# Side-chain replacements in a nanobody modelled against steroid delta-isomerase

The site on steroid delta-isomerase from Saccharopolyspora terrae posed a problem of mixed chemistry. Aromatic rings, leucines and prolines lay among charged side chains and exposed backbone, so a binder had to cover nonpolar surface without leaving buried polar groups unpartnered. All structures and binding effects here were model predictions, and experiments might show something different.

Target sequence: MLDYAAPQHFPRASAPMNDVMERYIANINDPDPEFAATAFADSYTGEDPVGTGLLELTRQGSMFDLDLFDVPFTPKKAELIAPVRTTFANSAAMAFTFWAEVDGREITIDIIDVMTFDADGKIVHIDAHWGVNTIRLVD

Starting nanobody (VHH) sequence: EVQLVESGGGLVQAGGSLRLSCAASGSISSVNLVGWYRQAPGKQRVVVASISSGGTIKYSNSVKGRFTISRDNAKNTVYLQMNSLKPEDTAVYYCWLLAWFGVEYWGQGTQVTVSS

The two are predicted to dock like this:
């Protein structure tokens, strides 16, 4: 076995990021009322999609935050395209397809999320990569 | 500015019914989950019922068959019909929603007291 994964060559991540990322997808499909408290830090940031501006969020929402989530589509499901990609740091990425309904029509969006975690394995940052070229109308 | 305002609480005898309403000042049609929690005196806040954006409904075992959650997206309102009430249902009931990115919003709570 090669030694390149030994702690002295690569920093060892302290958080079980794979399970949190998989739970994020599972929560889209079958929402769990306890998910937020177990997955997110008290304060965190995000950009969704990347390029639209940094969101500064708290798990206990403020009066202005909900307008950021008032979008014209209704989530239906999400599916991983490939296994979660973890790193030697407290960061992980996943590629997934997101299904939603807009005005009675179903769409998909192919998304890559890159997440950063604190030492307790809580999400502290999300970059969601998607754009016009990853949106498709489903027949 | 979003607020969640509960109403419909009060004092009721065991076996009676109450209907709780939660009016949101913003749209709830696209949020991940909406529902109700309750907190009995000296206890932790626990989930009672929830309804997802896709329409999936879940109840705690202690209220199944007695409570019904529903939503009216046109009015941005969530309801909890509570039938066959028992003294153990006495609690503050909180409207709650889970938006995207795990952001939670809580109402102020409404007291339900069930006398024996």
């Amino acid at each position: 076995m090669l030694d390149y994964a030994a702690p002295q060559h690569f920093p060892r991540a302290s958080a079980p990021m794979n399970d949190v990322m998989e739970r994020y997808i599972a929560n889209i499909n079958d929402p769990d009322p306890e998910f937020a408290a177990t997955a997110f830090a008290d304060s965190y940031t995000g950009e969704d999609p990347v390029g639209t501006g940094l969101l500064e969020l708290t798990r206990q929402g403020s009066m202005f935050d909900l307008d950021l989530f008032d979008v014209p589509f209704t989530p239906k499901k999400a599916e991983l395209i490939a296994p979660v990609r973890t790193t030697f740091a407290n960061s992980a990425a996943m590629a997934f397809t997101f299904w939603a309904e807009v005005d009675g029509r179903e769409i998909t969006i192919d998304i890559i999320d890159v997440m950063t975690f604190d030492a307790d394995g809580k999400i502290v940052h999300i970059d969601a990569h998607w754009g016009v070229n990853t949106i498709r109308l489903v027949d | 500015e979003v607020q969640l305002v509960e109403s419909g609480g009060g004092l009721v005898q065991a076996g009676g019914s109450l209907r709780l309403s939660c009016a949101a000042s913003g749209s709830i049609s696209s949020v991940n989950l909406v529902g109700w929690y309750r907190q009995a005196p000296g206890k932790q806040r626990v989930v009672v019922a929830s309804i997802s954006s896709g329409g999936t409904i879940k109840y705690s075992n202690s209220v199944k068959g007695r409570f019904t959650i529903s939503r009216d997206n046109a009015k941005n309102t969530v309801y909890l019909q509570m039938n066959s009430l028992k003294p153990e249902d006495t609690a503050v009931y909180y409207c709650w929603l889970l938006a995207w990115f795990g952001v939670e919003y809580w109402g102020q709570g409404t007291q339900v007291t069930v006398s024996s």

Residues were numbered sequentially along each chain, not by an antibody scheme. Each round made replacements in the running best, initially the starting nanobody, and was judged against it.

## Round 1: S27T and W96R

Binding was evaluated for S27T with W96R, which were predicted to hurt it severely. In the binder, S27 of CDR1 had grazed target L66 and D70, and W96 of CDR3 had rested against target P33. The variant could not be placed reliably on the target. Exchanging a ring against proline for a charge was a plausible cause, although the replacements were not tested apart. Neither was kept.

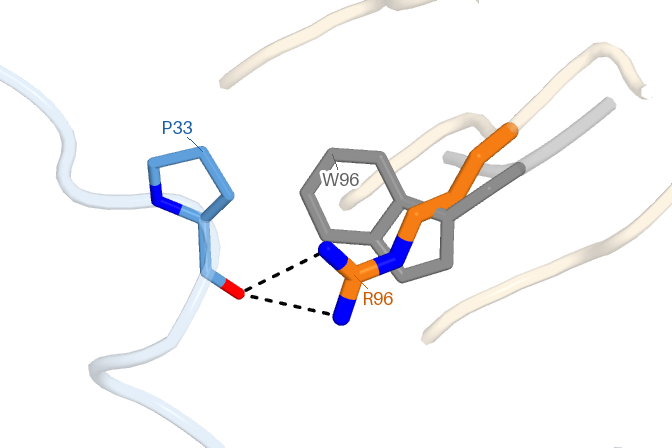
W96R near target P33, with the old side chain in gray, the new one in orange and the target in blue. These views use one predicted model apiece and draw its polar contacts as dashes; only those that persist from model to model count as bonds in the text.

## Round 2: S50V

The predicted outcome for S50V, relative to the running best, was a wash. Serine and valine at this CDR2 position both made only marginal contact with target P33, suggesting that the added nonpolar surface found little to cover. Binder E104 lost its packing against target A36 without evident cost. The starting design remained the running best.

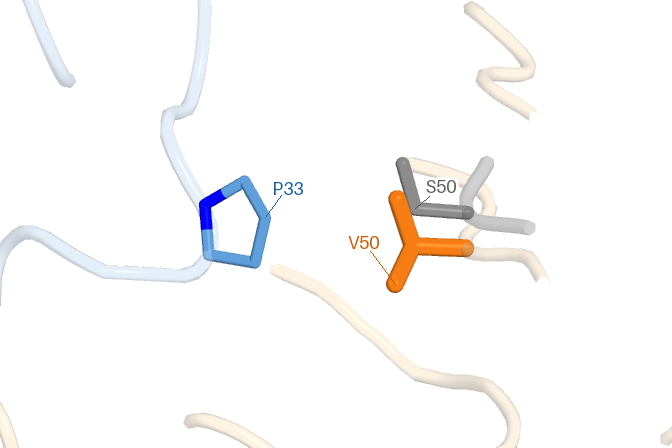
S50V near target P33.

## Round 3: G102S and Y105G

G102S and Y105G in CDR3 gave what was expected to be a far poorer binder. G102 had lain at the edge of contact with target A36, F40, Y44 and R59, while Y105 had covered target G61, D65 and L66. No dependable pose emerged for the variant. Loss of the ring, crowding at position 102, or both could have been responsible, and the pair was discarded.

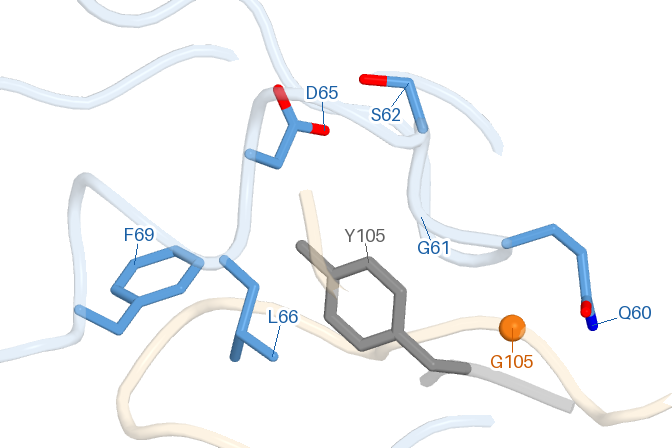
Y105G, with the variant laid onto the earlier design's pose, beside target G61, D65, L66 and F69.

## Round 4: N32L and Y105F

N32L with Y105F brought a predicted improvement in binding. In CDR1, N32 had contacted target P31, whereas L32 lay against target P75. In CDR3, F105 retained the tyrosine's contacts and added target F64 and F69. Both replacements put less polar side chains against nonpolar surface, which may have outweighed a lost hydrogen bond between binder W106 and target Q60. Both were carried forward.

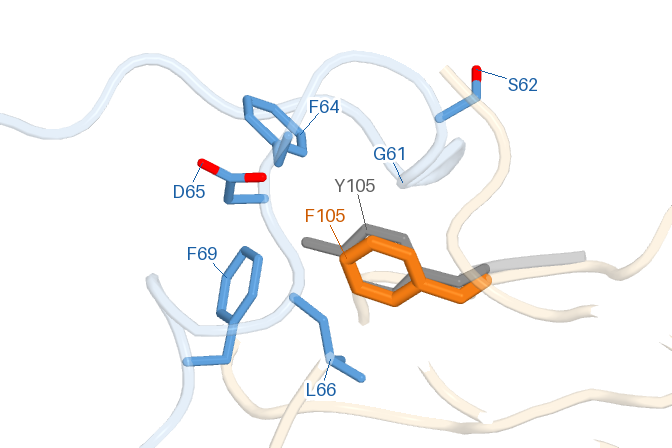
Y105F among target G61, F64, D65, L66 and F69.

## Round 5: S30G and V103L

When evaluated together, S30G and V103L hurt predicted binding. S30 in CDR1 had hydrogen-bonded to target D70 and the backbone of V71; glycine, lacking the hydroxyl, only brushed the target. In CDR3, V103 had packed against target F64 and F69, but L103 met target L57 instead. Either the missing bonds or the displaced packing could have explained the decline, and neither replacement was retained.

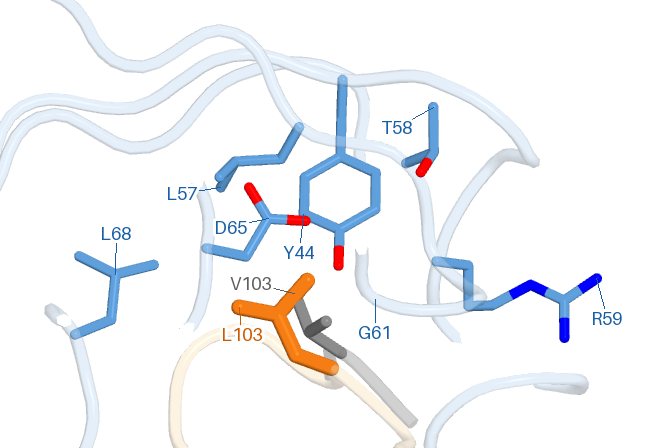
V103L near target Y44, L57, R59 and L68.

## Round 6: G54V

Compared with the running best, the computed outcome for G54V was a gain. G54 in CDR2 had made no consistent contact, whereas valine reached target K76. Lysine's methylene chain offers nonpolar surface despite its terminal charge, which probably suited valine. The gain came even though the salt bridge from binder E104 to target R59 disappeared. G54V joined the running best.

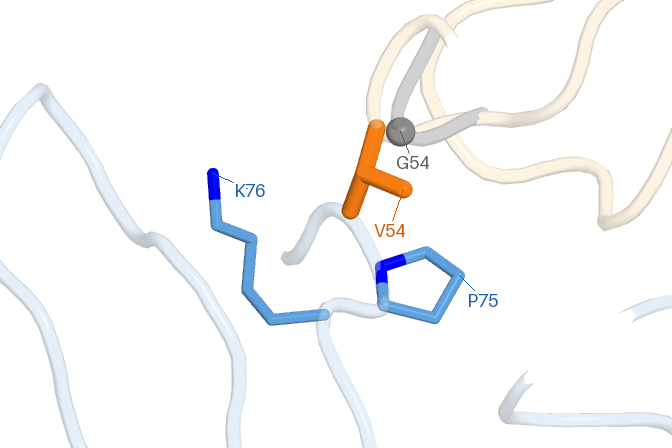
G54V beside target P75 and K76.

## Round 7: G26S and L98Q

With G26S and L98Q, the nanobody was predicted to be a better binder. G26 in CDR1 had only skirted target L66 and D67, but serine hydrogen-bonded to D67. L98 in CDR3 had sat loosely near target N27, D32 and A36, and glutamine hydrogen-bonded to N27 and the D32 backbone. Binder E104 also regained its salt bridge with target R59. Both replacements appeared to supply partners for nearby polar groups, and both were carried forward, their separate contributions unknown.

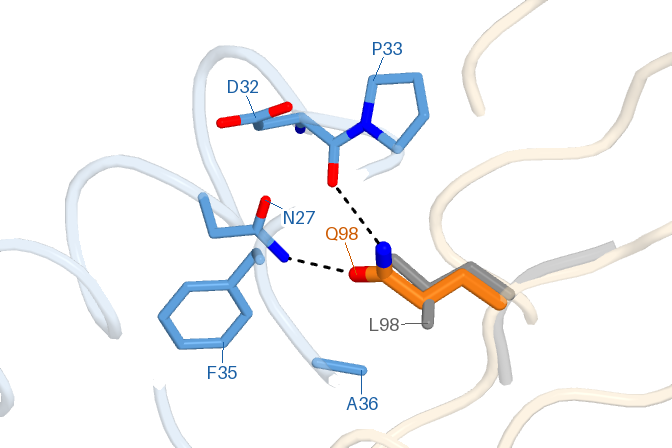
L98Q near target N27, D32, P33 and A36.

## Round 8: G102V and V103L

G102V with V103L produced a modelled impairment of binding. In CDR3, V102 packed against target F35, A36 and F40, where glycine had made little contact. L103 kept the valine's contacts with target Y44, L57 and F69 and added G61 and F64. However, binder F105 left target D65, and binder W106 lost a re-formed hydrogen bond to target Q60. The richer packing did not explain the result; extra bulk may have strained the loop. The pair was dropped.

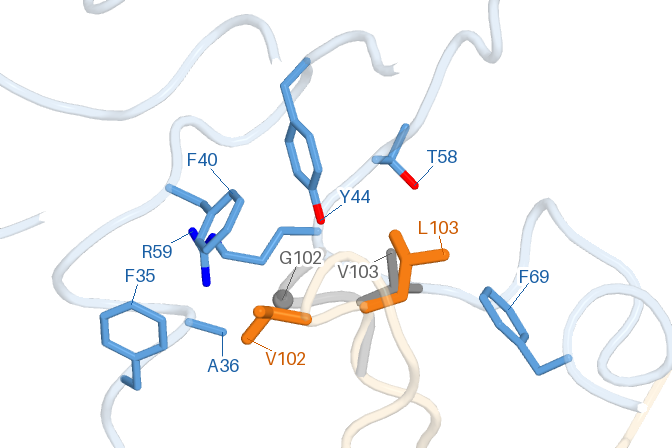
G102V and V103L among target F35, A36, F40, Y44 and F69.

## Round 9: F101Y and F105W

Binding was computed for F101Y with F105W, which weakened it. Y101 in CDR3 kept the backbone hydrogen bond to target Y44 and gained a hydrogen bond to target D48, but lost contact with target L55. W105 retained target G61 and F69 while giving up D65 and L66, perhaps because the larger ring fitted less well. The links from binder S26 to target D67 and from binder E104 to target R59 also broke. Neither replacement was kept.

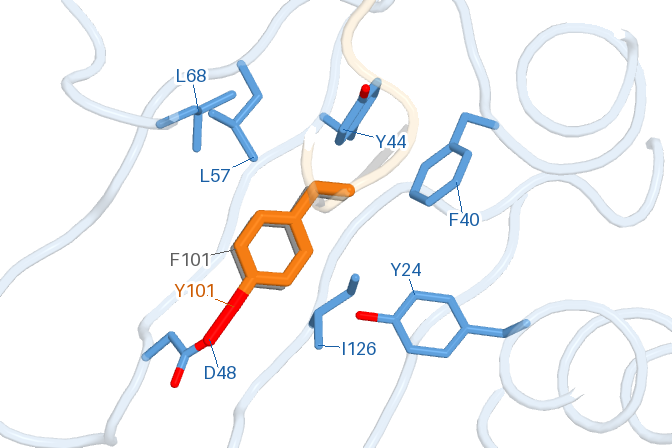
F101Y among target Y44, D48, L57 and I126.

## Round 10: S53W and W100K

Against the running best, the predicted outcome for S53W with W100K was a large loss. In CDR2, W53 traded the serine's hydrogen bond to the target P75 backbone for packing against P75 and K76. In CDR3, K100 preserved the tryptophan's contact with target F69 and formed a salt bridge with target D48. Binder S29 and E104 lost their respective links to target T74 and the R59 side chain. The new ion pair may not have repaid the cost of desolvating its charges, though W53 could equally have been responsible. Both were rejected.

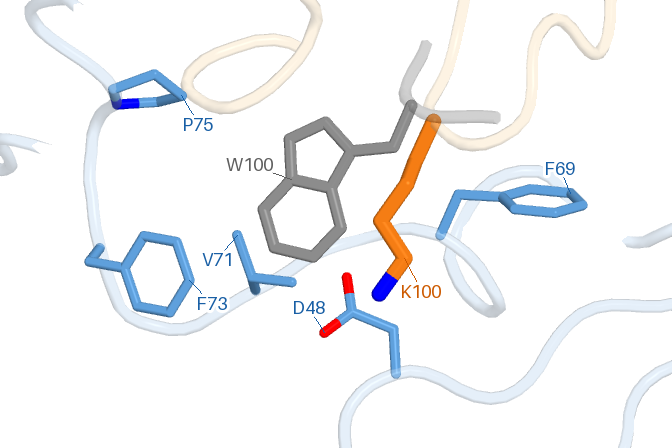
W100K near target D48, F69, F73 and P75.

## Round 11: E104D and F105E

E104D and F105E in CDR3 made a poorer binder in the prediction. E104 had contacted target A36, paired its backbone with those of target R59 and G61, salt-bridged to R59 and hydrogen-bonded to target Q60. The shorter aspartate kept only the backbone bond to R59. E105 lost the ring's packing against target G61, D65, L66 and F69, a largely nonpolar patch whose aspartate would probably also repel a carboxylate. The running best was unchanged.

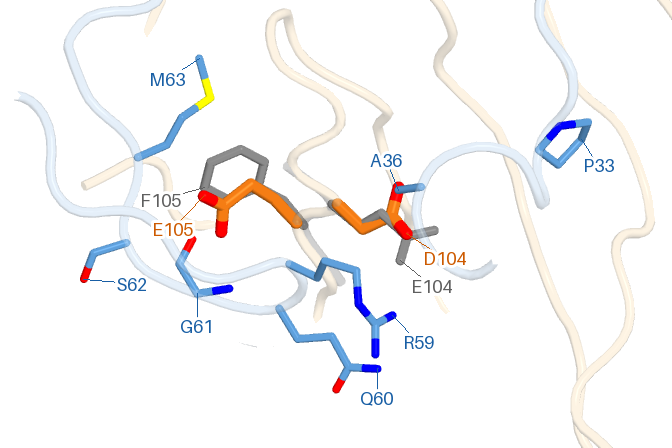
E104D and F105E near target A36, R59, Q60, G61 and S62.

## Round 12: S30Y

S30Y led to a predicted impairment. The CDR1 serine had hydrogen-bonded to the backbone of target F69, whereas tyrosine spread across target D70, V71, P72 and F73 without that bond. This single replacement, consistent with the earlier glycine variant, suggested that a short hydrogen-bonding side chain mattered more here than broad coverage. Serine was retained.

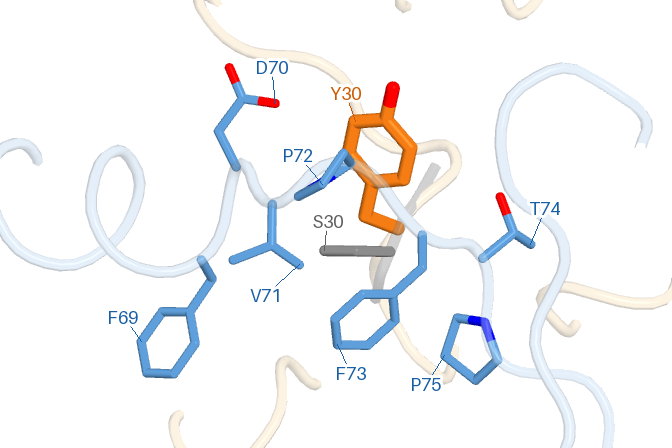
S30Y along target F69, D70, V71, P72 and F73.

## Round 13: L32D and S53T

Evaluation of L32D with S53T indicated that the pair hurt modelled binding. L32 in CDR1 had rested on target P75, but aspartate only grazed that proline and target N27 and P31. In CDR2, T53 contacted target T74 and lacked the serine's bond to the P75 backbone. A charge beside proline rings and a repositioned hydroxyl were both plausible liabilities. Neither replacement was carried forward.

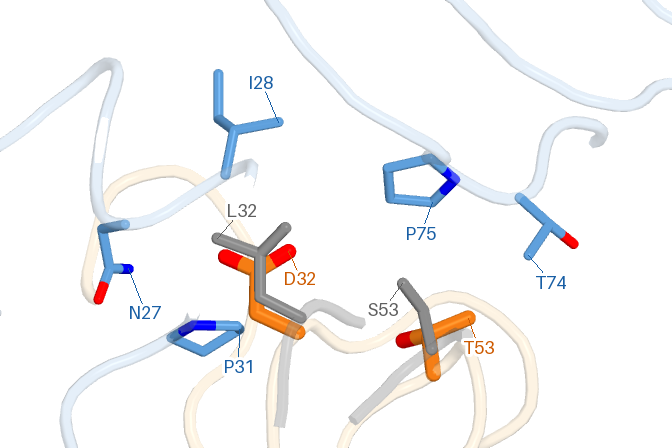
L32D and S53T near target N27, P31, T74 and P75.

## Round 14: G102K and E104L

The computed outcome for G102K with E104L was a large loss relative to the running best. In CDR3, K102 pressed against target F40, which glycine had scarcely reached, and L104 made none of the glutamate's polar bonds to target R59, Q60 and G61. Binder S26 and Q98 also lost hydrogen bonds, to target D67 and D32 respectively. Placing a charge near an aromatic ring while removing a polar network probably disturbed the wider interface. The pair was discarded.

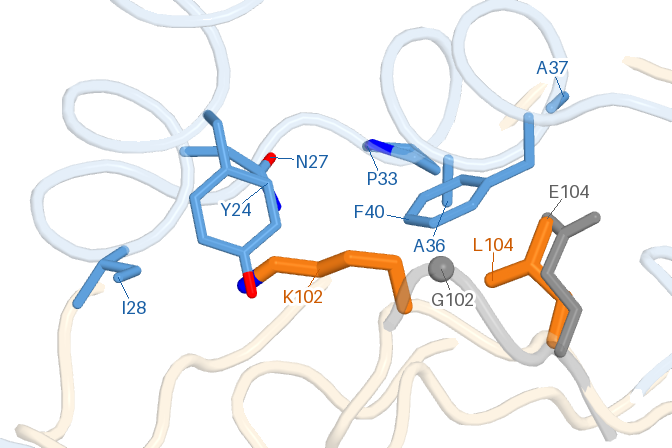
G102K and E104L near target Y24, N27, A36 and F40.

## Round 15: F101L

With F101L, the binder was expected to be on par with the running best. Leucine at this CDR3 position kept the backbone hydrogen bond to target Y44 and the contact with target L57, but no longer reached target D48, L55 or I126. New contacts elsewhere, including a backbone hydrogen bond between binder G102 and target Y44, may have compensated. The ring appeared dispensable, but with no gain the replacement was not adopted.

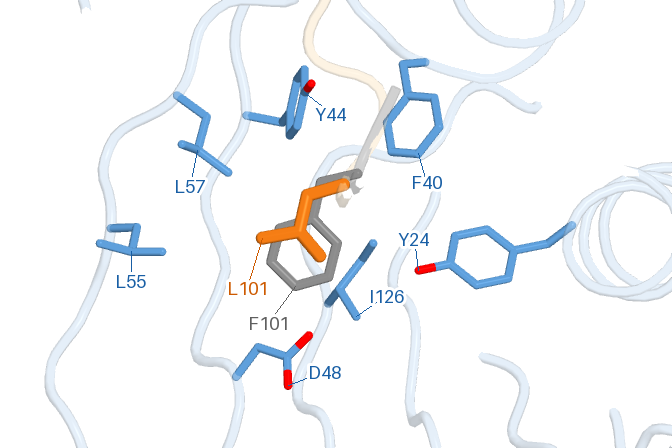
F101L among target Y44, D48, L55, L57 and I126.

## The design carrying G26S, N32L, G54V, L98Q and Y105F

The overall best design emerged from round 7. It had a confidently modelled interface and was predicted to bind far better than the starting nanobody.

Final sequence: EVQLVESGGGLVQAGGSLRLSCAASSSISSVLLVGWYRQAPGKQRVVVASISSVGTIKYSNSVKGRFTISRDNAKNTVYLQMNSLKPEDTAVYYCWLQAWFGVEFWGQGTQVTVSS

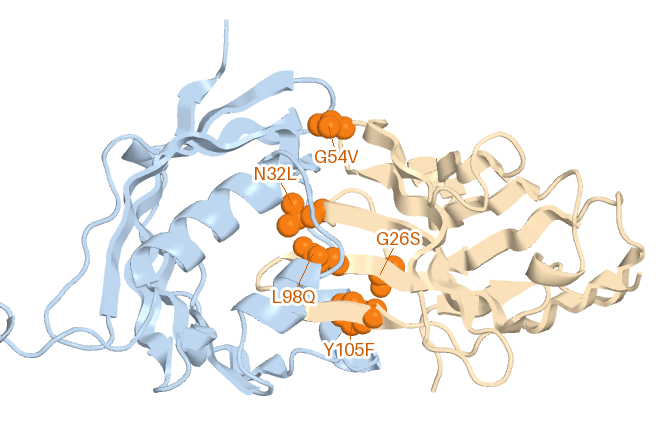
The final complex, with the target in pale blue, the binder in pale orange and the side chains that differ from the start as orange spheres.

## What the predictions favored at this site

CDR3 carried most of the interface. The predictions favored nonpolar binder side chains at positions 100, 101, 103 and 105, facing the surface formed by target L57, L66 and F69. Phenylalanine and leucine served comparably at 101, while the best design had tryptophan at 100, valine at 103 and phenylalanine at 105. Alongside them, binder Q98 supplied an amide for target N27 and D32, and binder E104 engaged target R59 through G61, although its salt bridge was not required for a gain.

Around this core, the predictions favored serines at binder positions 26, 30 and 53 for hydrogen bonds, and aliphatic side chains at 32 and 54 against target P75 and K76. Of these, only valine at 54 and serine at 30 were supported by single replacements.

The patterns to avoid, inferred mostly from paired replacements, were charges at the binder's packing positions 32, 96, 100 and 105, a side chain in place of G102, leucine at 103, and bulk that displaced a serine's hydrogen bond. Added contact tended to improve predicted binding when it matched the local chemistry and left most of the existing polar network intact.